How can an antibody grip a helical surface where charged side chains sit beside nonpolar ones? Covering a charge strips away water, a cost that suitable partners must repay. The target posing this problem is an Hpt domain-containing protein from Devosia.

Target: MTEPVPFEITMAALREHFTTRARSEGEELKLLAGTVVVDETALKRIRRIAHSLAGAAAIFGMPAVSTEAADLEEAIVDGAPENDIASQSTLLADRLTNLGSCQPA

Starting antibody Fv: VH: EVQLVESGGGLVQPGGSLRLSCAASGFTSSDYEFHWVRQAPGKGLEWVAAIFANVGTTYYADSVKGRFTISADTSKNTAYLQMNSLRAEDTAVYYCSRYDGKTNALVWGQGTLVTVSS VL: DIQMTQSPSSLSASVGDRVTITCRASQDIFFDLAWYQQKPGKAPKLLIYSADFLESGVPSRFSGSRSGTDFTLTISSLQPEDFATYYCQQNLLLPLTFGQGTKVEIK

The two are predicted to dock like this:
């Protein structure tokens, strides 16, 4: 006896794949925020995380993540002070590491 | 040191079954996203199945739906692929992979060969 | 499903040549692309992640780039150990999909 996989269960797997990556990128972003002043490679990595999340988070209906990631990318491109980049990175990282948490109404 | 070790491959007749195992070690993440990817002799890579073991959600390629079942035991850090109703076109090296969110890429085992032949 | 169209399917080159392999995604995948190297009898090995980040331990002659949905792997000066098959893979959506591979052979 076989049953078709419901669309909502399939979308749950797709969201879980994104969430797995997003939580891991959030933990990385916390570490990178502490090194952005001294490491040009860290800024490149932060920008790539931000760009990728800005697009991908919108696909999965996470507009706060998408907006915050887009703002962080823009700040880096515009040459914002490193302290501002670190602060924005930390705020985004906190949101990412809390994805999938049960949030009371 | 991160490792994935597959086992359970072998020769089986069409219509038969095999169960593959994938023992993971050296991972400290609570992220239990396992994949199986296969490669037929002389061919490219084909994704087969995924499990998100913390929630039990699974997803399958159309070519294996209804015949293969991916599962995991997070207490043993081990993933499984139960393959039923095997066909000649299932002949391949089967790689276990674990998704690494930091690189947004797969970590691969060494593979185990499954041969489906009369 | 996201289709990954990889070209060429094979190429012949000499040690020291510059080699370029391309991959096109059927839709925007941002930077969610990996490049793998596979030698006969071995599992794929990660070379490039997030389109242009070099994996630890991979020689700097390897590089990746993105222009929209077009992705490129470049080997600046081919070495004897680089004769292998190369695959791109998108990591944005399930099913994870691979290019068909590019076999790099000695001329």
């Amino acid at each position: 006896m076989t049953e078709p996989v419901p669309f909502e269960i399939t979308m749950a797997a797709l969201r879980e794949h994104f969430t797995t990556r997003a939580r891991s990128e959030g933990e990385e972003l916390k570490l990178l925020a502490g090194t952005v002043v001294v490491d040009e490679t860290a800024l490149k990595r932060i920008r790539r995380i931000a760009h990728s999340l800005a697009g991908a988070a919108a696909i999965f209906g996470m507009p706060a993540v998408s907006t915050e990631a887009a703002d962080l990318e823009e700040a880096i491109v515009d040459g914002a002070p490193e302290n501002d980049i670190a602060s924005q990175s930390t705020l985004l990282a906190d949101r990412l590491t809390n994805l999938g948490s049960c949030q009371p109404a | 040191e991160v490792q994935l070790v597959e086992s359970g491959g072998g020769l089986v007749q069409p219509g038969g079954s095999l169960r593959l195992s994938c023992a993971a070690s050296g991972f400290t993440s609570s992220d239990y996203e396992f994949h199986w990817v296969r490669q037929a002799p002389g061919k490219g890579l084909e994704w087969v199945a995924a499990i998100f073991a913390n929630v039990g959600t699974t997803y399958y390629a159309d070519s294996v739906k209804g015949r293969f079942t991916i599962s995991a035991d997070t207490s043993k850090n081990t993933a499984y692929l139960q393959m039923n109703s095997l066909r000649a076109e299932d002949t391949a090296v089967y790689y276990c992979s674990r998704y690494d969110g930091k690189t947004n890429a797969l970590v691969w085992g060494q593979g185990t060969l499954v041969t489906v032949s009369s | 499903d996201i289709q990954m169209t990889q070209s060429p399917s094979s190429l012949s080159a000499s040690v020291g040549d510059r080699v370029t392999i391309t991959c096109r995604a059927s839709q925007d995948i941002f930077f969610d692309l990996a490049w793998y190297q596979q030698k006969p009898g071995k599992a794929p090995k990660l070379l490039i992640y997030s389109a242009d980040f070099l994996e630890s331990g991979v020689p700097s002659r390897f590089s990746g780039s993105r222009s929209g949905t077009d992705f490129t792997l470049t080997i600046s000066s081919l070495q004897p150990e680089d004769f292998a098959t190369y695959y791109c893979q998108q990591n944005l959506l399930l099913p994870l999909t691979f290019g068909q591979g590019t076999k790099v052979e000695i001329k």

All structures and outcomes here are computed predictions that only experiments could confirm. Numbering is sequential along each chain. Binder residues are marked heavy or light, and unmarked residues are the target's. The parent is the best design so far.

## Mutant 1

Problem: What does light L94→Y do in CDR-L3?

Solution: It scores far below the parent. Leucine rests against L14 and H17, whereas the mutant cannot be placed reliably. Tyrosine may be too bulky or polar here.

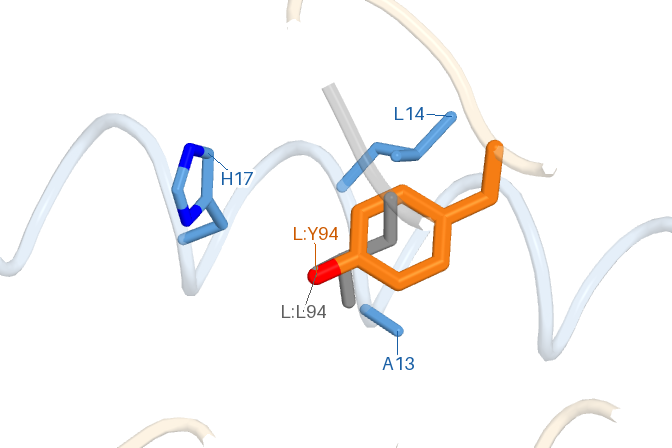
Light L94→Y near A13, L14 and H17, with the old side chain gray, the new orange and target residues blue. Throughout, dashed lines are the polar contacts of just the one model drawn; the description keeps to bonds found in a majority of the models.

## Mutant 2

Problem: How does heavy N54→G/T57→V fare in CDR-H2?

Solution: It scores above the parent and replaces it. Heavy position 54 makes no lasting contact either way. Valine keeps threonine's contact with A13 and adds E16, while heavy Y59 reaches A13. Trading hydroxyl for methyl may suit that alanine, though either substitution could be responsible.

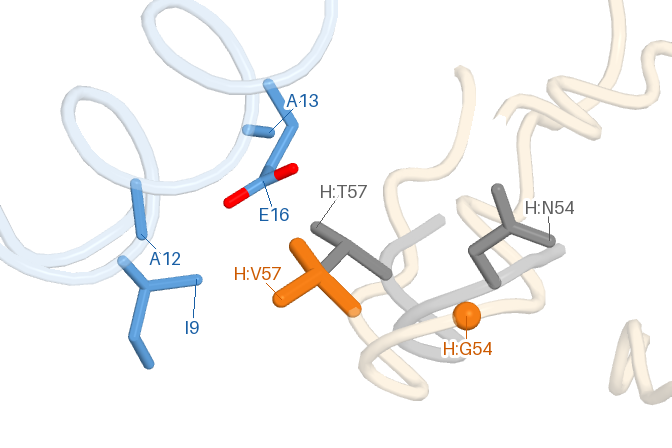
Heavy N54→G/T57→V with I9, A12, A13 and E16.

## Mutant 3

Problem: What follows from light F31→H/N91→Y?

Solution: The pair scores far below the parent. In a different pose, histidine retains phenylalanine's contact with H51 but loses R48, and light position 91 loses its backbone hydrogen bond to H17.

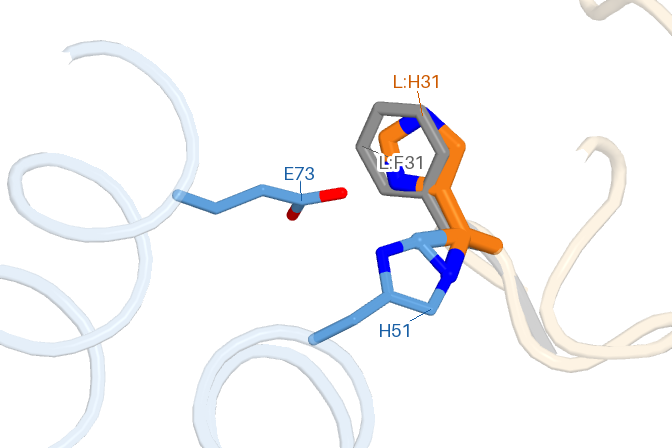
Light F31→H near H51 and E73, with the parent overlaid on the new pose.

## Mutant 4

Problem: What happens with heavy F52→M?

Solution: It scores about level with the parent, which stays. Flexible methionine keeps the ring's contacts with A13 and E16 but misses H17. Elsewhere, heavy N104 gains a hydrogen bond to E25 and light L93 leaves L14, perhaps balancing out.

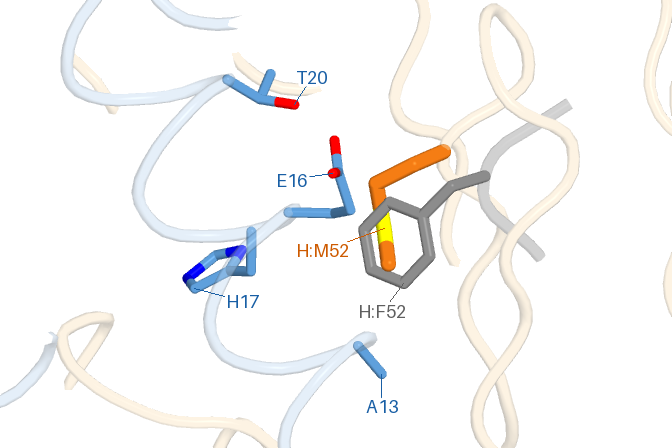
Heavy F52→M beside A13, E16, H17 and T20.

## Mutant 5

Problem: Where does heavy Y59→R/light D52→S land?

Solution: Far below the parent. Tyrosine lay against T10 and A13, and aspartate paired with R48; now no dependable pose emerges. Added net positive charge may be unwelcome.

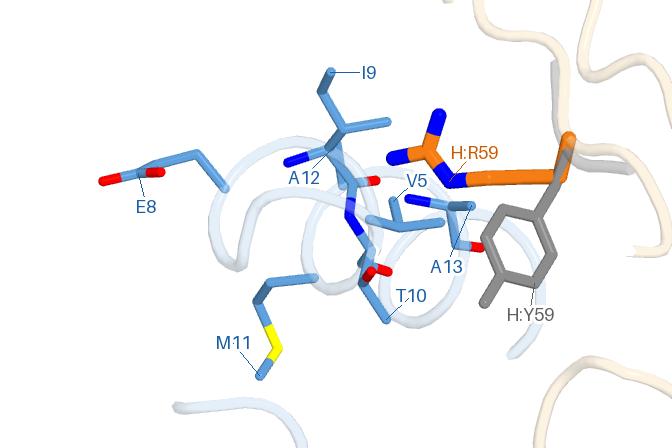
Heavy Y59→R, overlaid on the parent's pose, near V5, T10 and A13.

## Mutant 6

Problem: How about light D52→V/L96→V?

Solution: This scores far below the parent, and its placement is uncertain. Light L96 only grazed H17, so losing aspartate's salt bridge to R48 is the likelier cause.

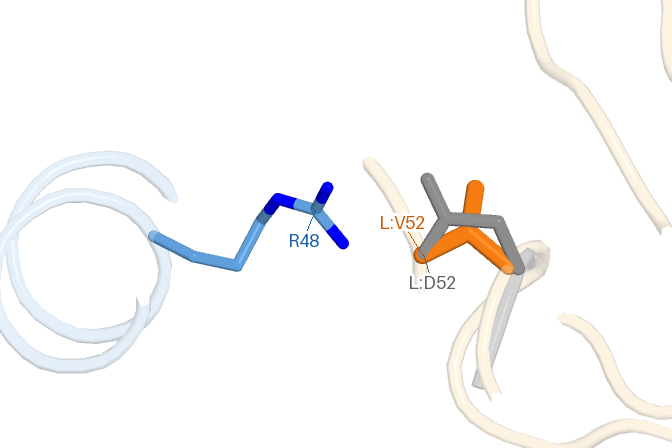
Light D52→V beside R48, overlaid on the parent's pose.

## Mutant 7

Problem: What does light L94→H do?

Solution: Histidine scores far below leucine. Packing against A13, L14 and H17 gives way to an unresolved pose. Together with the tyrosine result, this suggests a spot unsuited to polar rings.

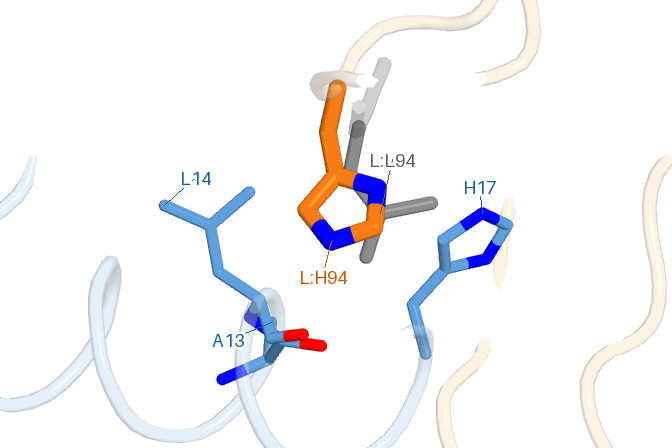
Light L94→H beside A13, L14 and H17.

## Mutant 8

Problem: How does heavy Y32→N/T58→V compare?

Solution: It scores above the parent, and both substitutions carry forward. Neither old residue holds the target, nor does the asparagine. Valine merely brushes A13, and light L94 loses L14. These contacts do not explain the gain.

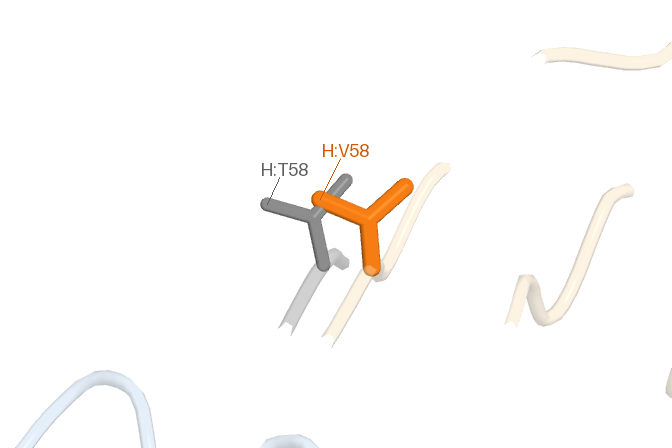
Heavy T58→V, with no target residue close enough to draw.

## Mutant 9

Problem: What comes of heavy F52→I/N104→T?

Solution: The mutant scores far below the parent. Isoleucine still meets E16 and H17, but threonine only leans on R21 and E25, where asparagine made hydrogen bonds. Heavy D31 and heavy E33 also lose their salt bridges to R21. Although light D32 gains one, disruption of this polar network may be the cost.

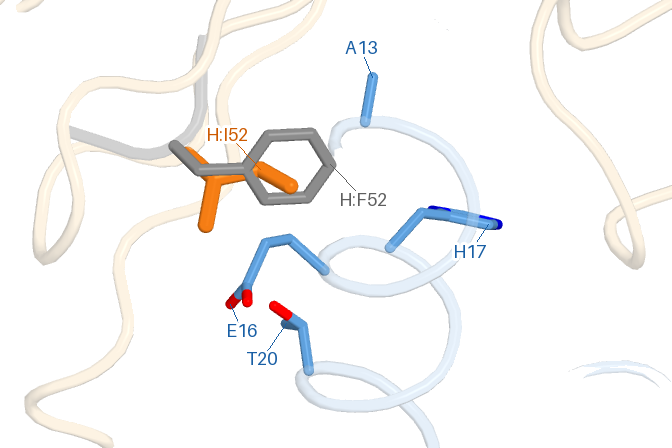
Heavy F52→I beside A13, E16, H17 and T20.

## Mutant 10

Problem: Heavy Y59→F removes a hydroxyl. What results?

Solution: It scores far below the parent. The ring keeps T10 and A13 and adds V5, but the pose shifts and the heavy-chain salt bridges to R21 disappear. Why the hydroxyl matters is unclear from its contacts.

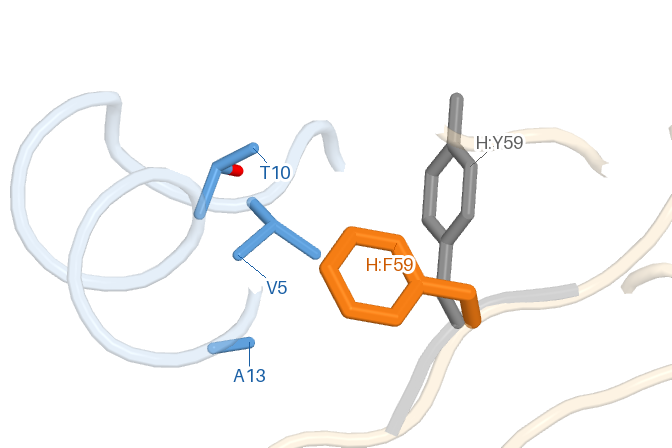
Heavy Y59→F near V5, T10 and A13, with the parent overlaid on the new pose.

## Mutant 11

Problem: How does light F31→Y/L92→A fare?

Solution: It falls far below the parent. Tyrosine keeps R48 but loses H51, while alanine skims H17 and R21 where leucine skimmed H17 and A56. R21 again trades its heavy-chain salt bridges for one with light D32, a possible contributor.

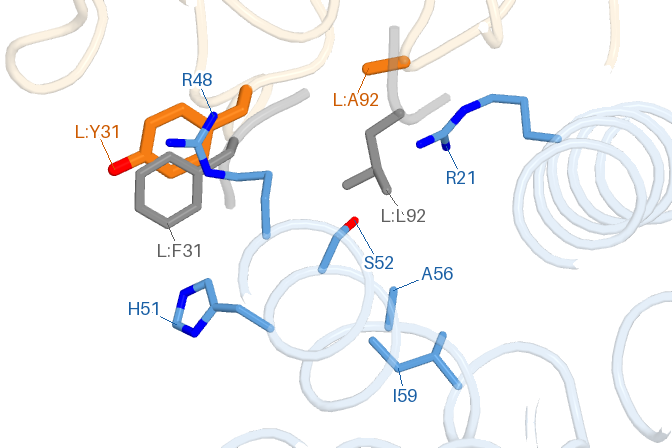
Light F31→Y/L92→A with R21, R48, H51 and A56.

## Mutant 12

Problem: What is the effect of heavy E33→T/Y99→G?

Solution: The pair scores below the parent. Glutamate hydrogen-bonded to H17 and paired with R21, while tyrosine covered both. Neutral threonine only grazes T20 and glycine has no side chain, so lost charge pairing and packing could each matter.

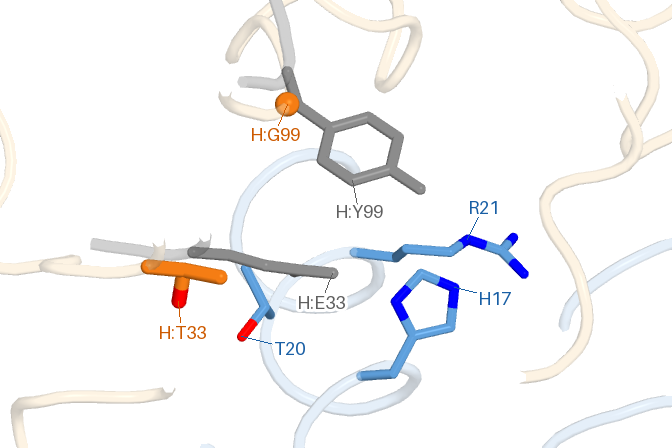
Heavy E33→T/Y99→G near H17, T20 and R21.

## Mutant 13

Problem: Where does heavy N32→G/light F53→R land?

Solution: Below the parent. Heavy position 32 remains without lasting contact. Phenylalanine lay along K44, R45 and R48; arginine forms a salt bridge with E28 but brings positive charge close to R45. The pose shifts, and repulsion may outweigh the new pairing.

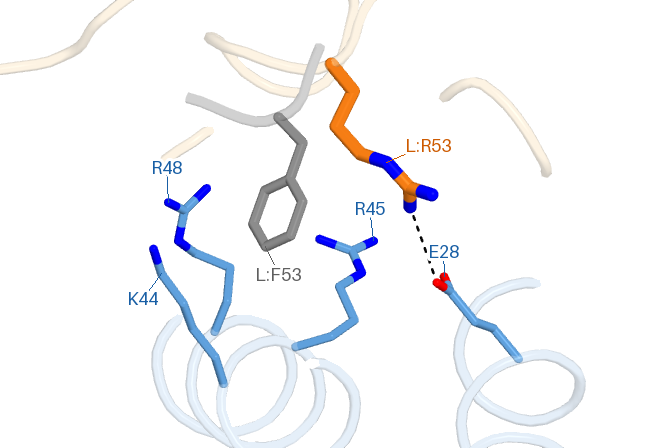
Light F53→R among E28, K44, R45 and R48.

## Mutant 14

Problem: What does light D52→Q do in CDR-L2?

Solution: Glutamine scores far below aspartate and yields no trustworthy pose. A neutral amide cannot reproduce the salt bridge to R48. This lone substitution strengthens the inference that negative charge matters here.

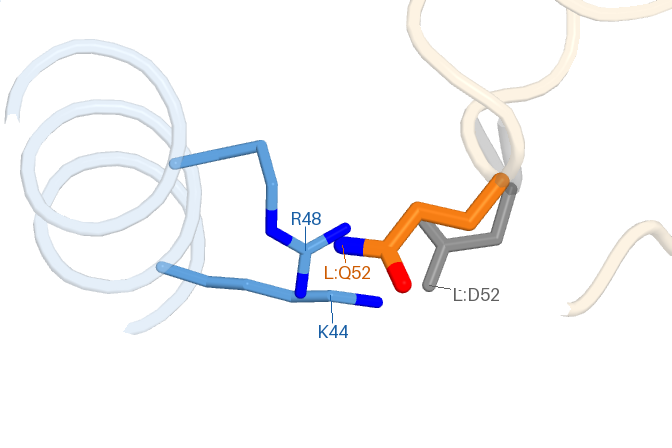
Light D52→Q near K44 and R48, overlaid on the parent's pose.

## Mutant 15

Problem: Light F31→Y/F53→Y adds a hydroxyl to each ring. What follows?

Solution: It scores below the parent. Light Y31 keeps R48 but loses H51, and light Y53 keeps R45 but loses K44 and R48. The hydroxyls may hinder close packing.

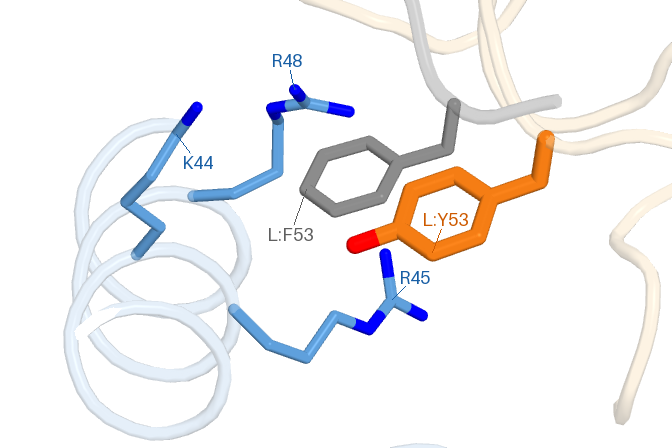
Light F53→Y beside K44, R45 and R48.

## Mutant 16

Problem: How does heavy E33→D/F52→N compare?

Solution: It scores far below the parent, with no reliable placement. Aspartate may be too short to reach H17 and R21 as glutamate did, and asparagine lacks the ring that covered E16 and H17. Their effects cannot be separated.

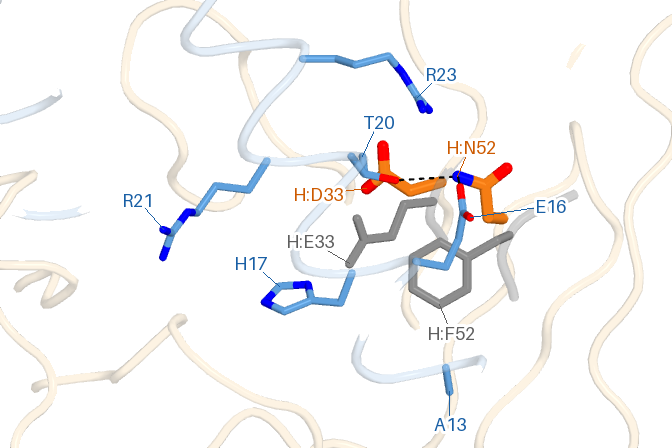
Heavy E33→D/F52→N with E16, H17, T20 and R21.

## Mutant 17

Problem: What happens with heavy E33→N/N104→W?

Solution: This pair scores below the parent. Asparagine hydrogen-bonds to T20 in place of glutamate's links to H17 and R21. Tryptophan spreads over H17, T20 and R21 but forfeits hydrogen bonds to R21 and E25. The added packing apparently cannot repay those polar losses.

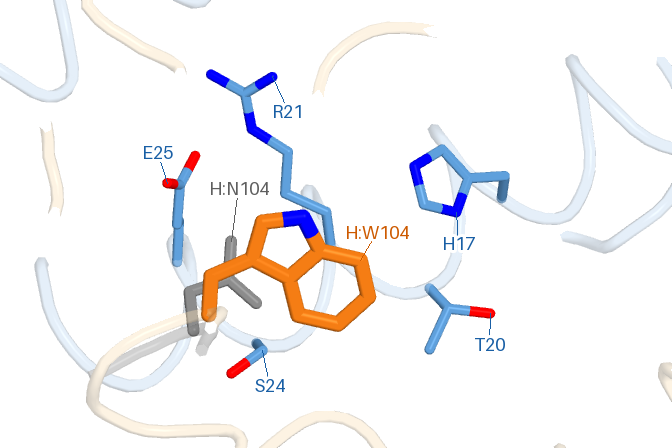
Heavy N104→W near H17, T20, R21 and E25.

## Mutant 18

Problem: How does light F53→L fare?

Solution: Leucine scores above phenylalanine and is kept. It retains K44 and R45 while releasing R48. Heavy K102 gains a backbone hydrogen bond to R45, and heavy K65 reaches V5. A smaller nonpolar side chain may let neighbouring loops settle while still covering the carbon stems of these basic residues.

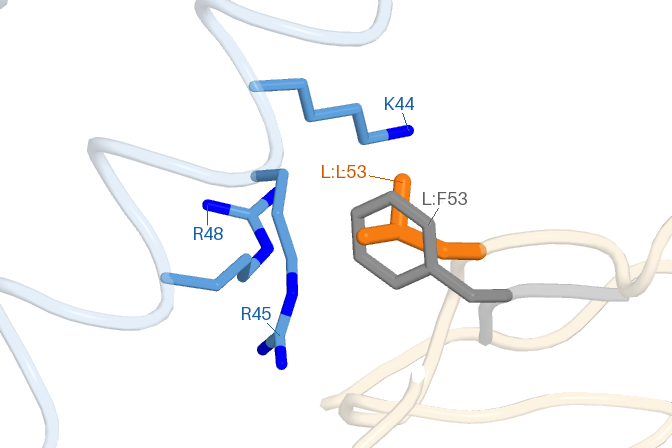
Light F53→L beside K44, R45 and R48.

## What this target wants

Mutant 18 is the best design overall and scores far above the start. It carries heavy Y32→N/N54→G/T57→V/T58→V and light F53→L.

Final design: VH: EVQLVESGGGLVQPGGSLRLSCAASGFTSSDNEFHWVRQAPGKGLEWVAAIFAGVGVVYYADSVKGRFTISADTSKNTAYLQMNSLRAEDTAVYYCSRYDGKTNALVWGQGTLVTVSS VL: DIQMTQSPSSLSASVGDRVTITCRASQDIFFDLAWYQQKPGKAPKLLIYSADLLESGVPSRFSGSRSGTDFTLTISSLQPEDFATYYCQQNLLLPLTFGQGTKVEIK

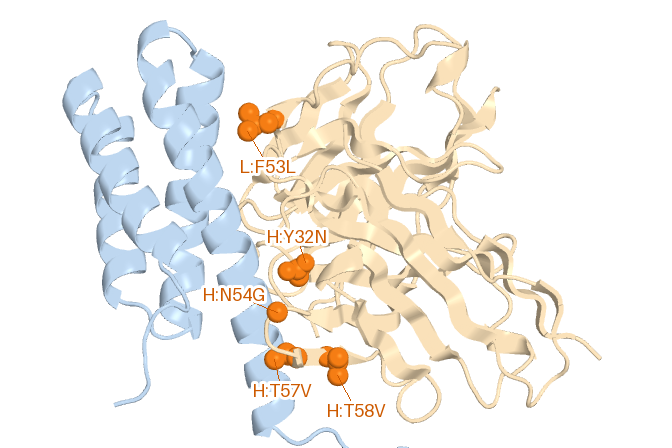
The final complex, with the target pale blue, the binder pale orange and side chains that differ from the start as orange spheres.

The predictions favor polar partners for the target's basic residues. Light D52 supplies a carboxylate to K44 and R48. The acids heavy D31 and heavy E33 pair with R21, while the amide of heavy N104 links R21 and E25.

Around these, they favor close packing: light F30 near I59, light F31 against R48 and H51, heavy Y99 over H17 and R21, and heavy Y59, hydroxyl included, on T10 and A13. Leucine suits light positions 53 and 94, and heavy position 52 accepts phenylalanine or methionine.

They argue against neutralizing light D52 or putting polar rings at light position 94. More tentatively, because the substitutions come in pairs, they disfavor polar rings at light position 31, positive charge beside R45 and shortening heavy E33.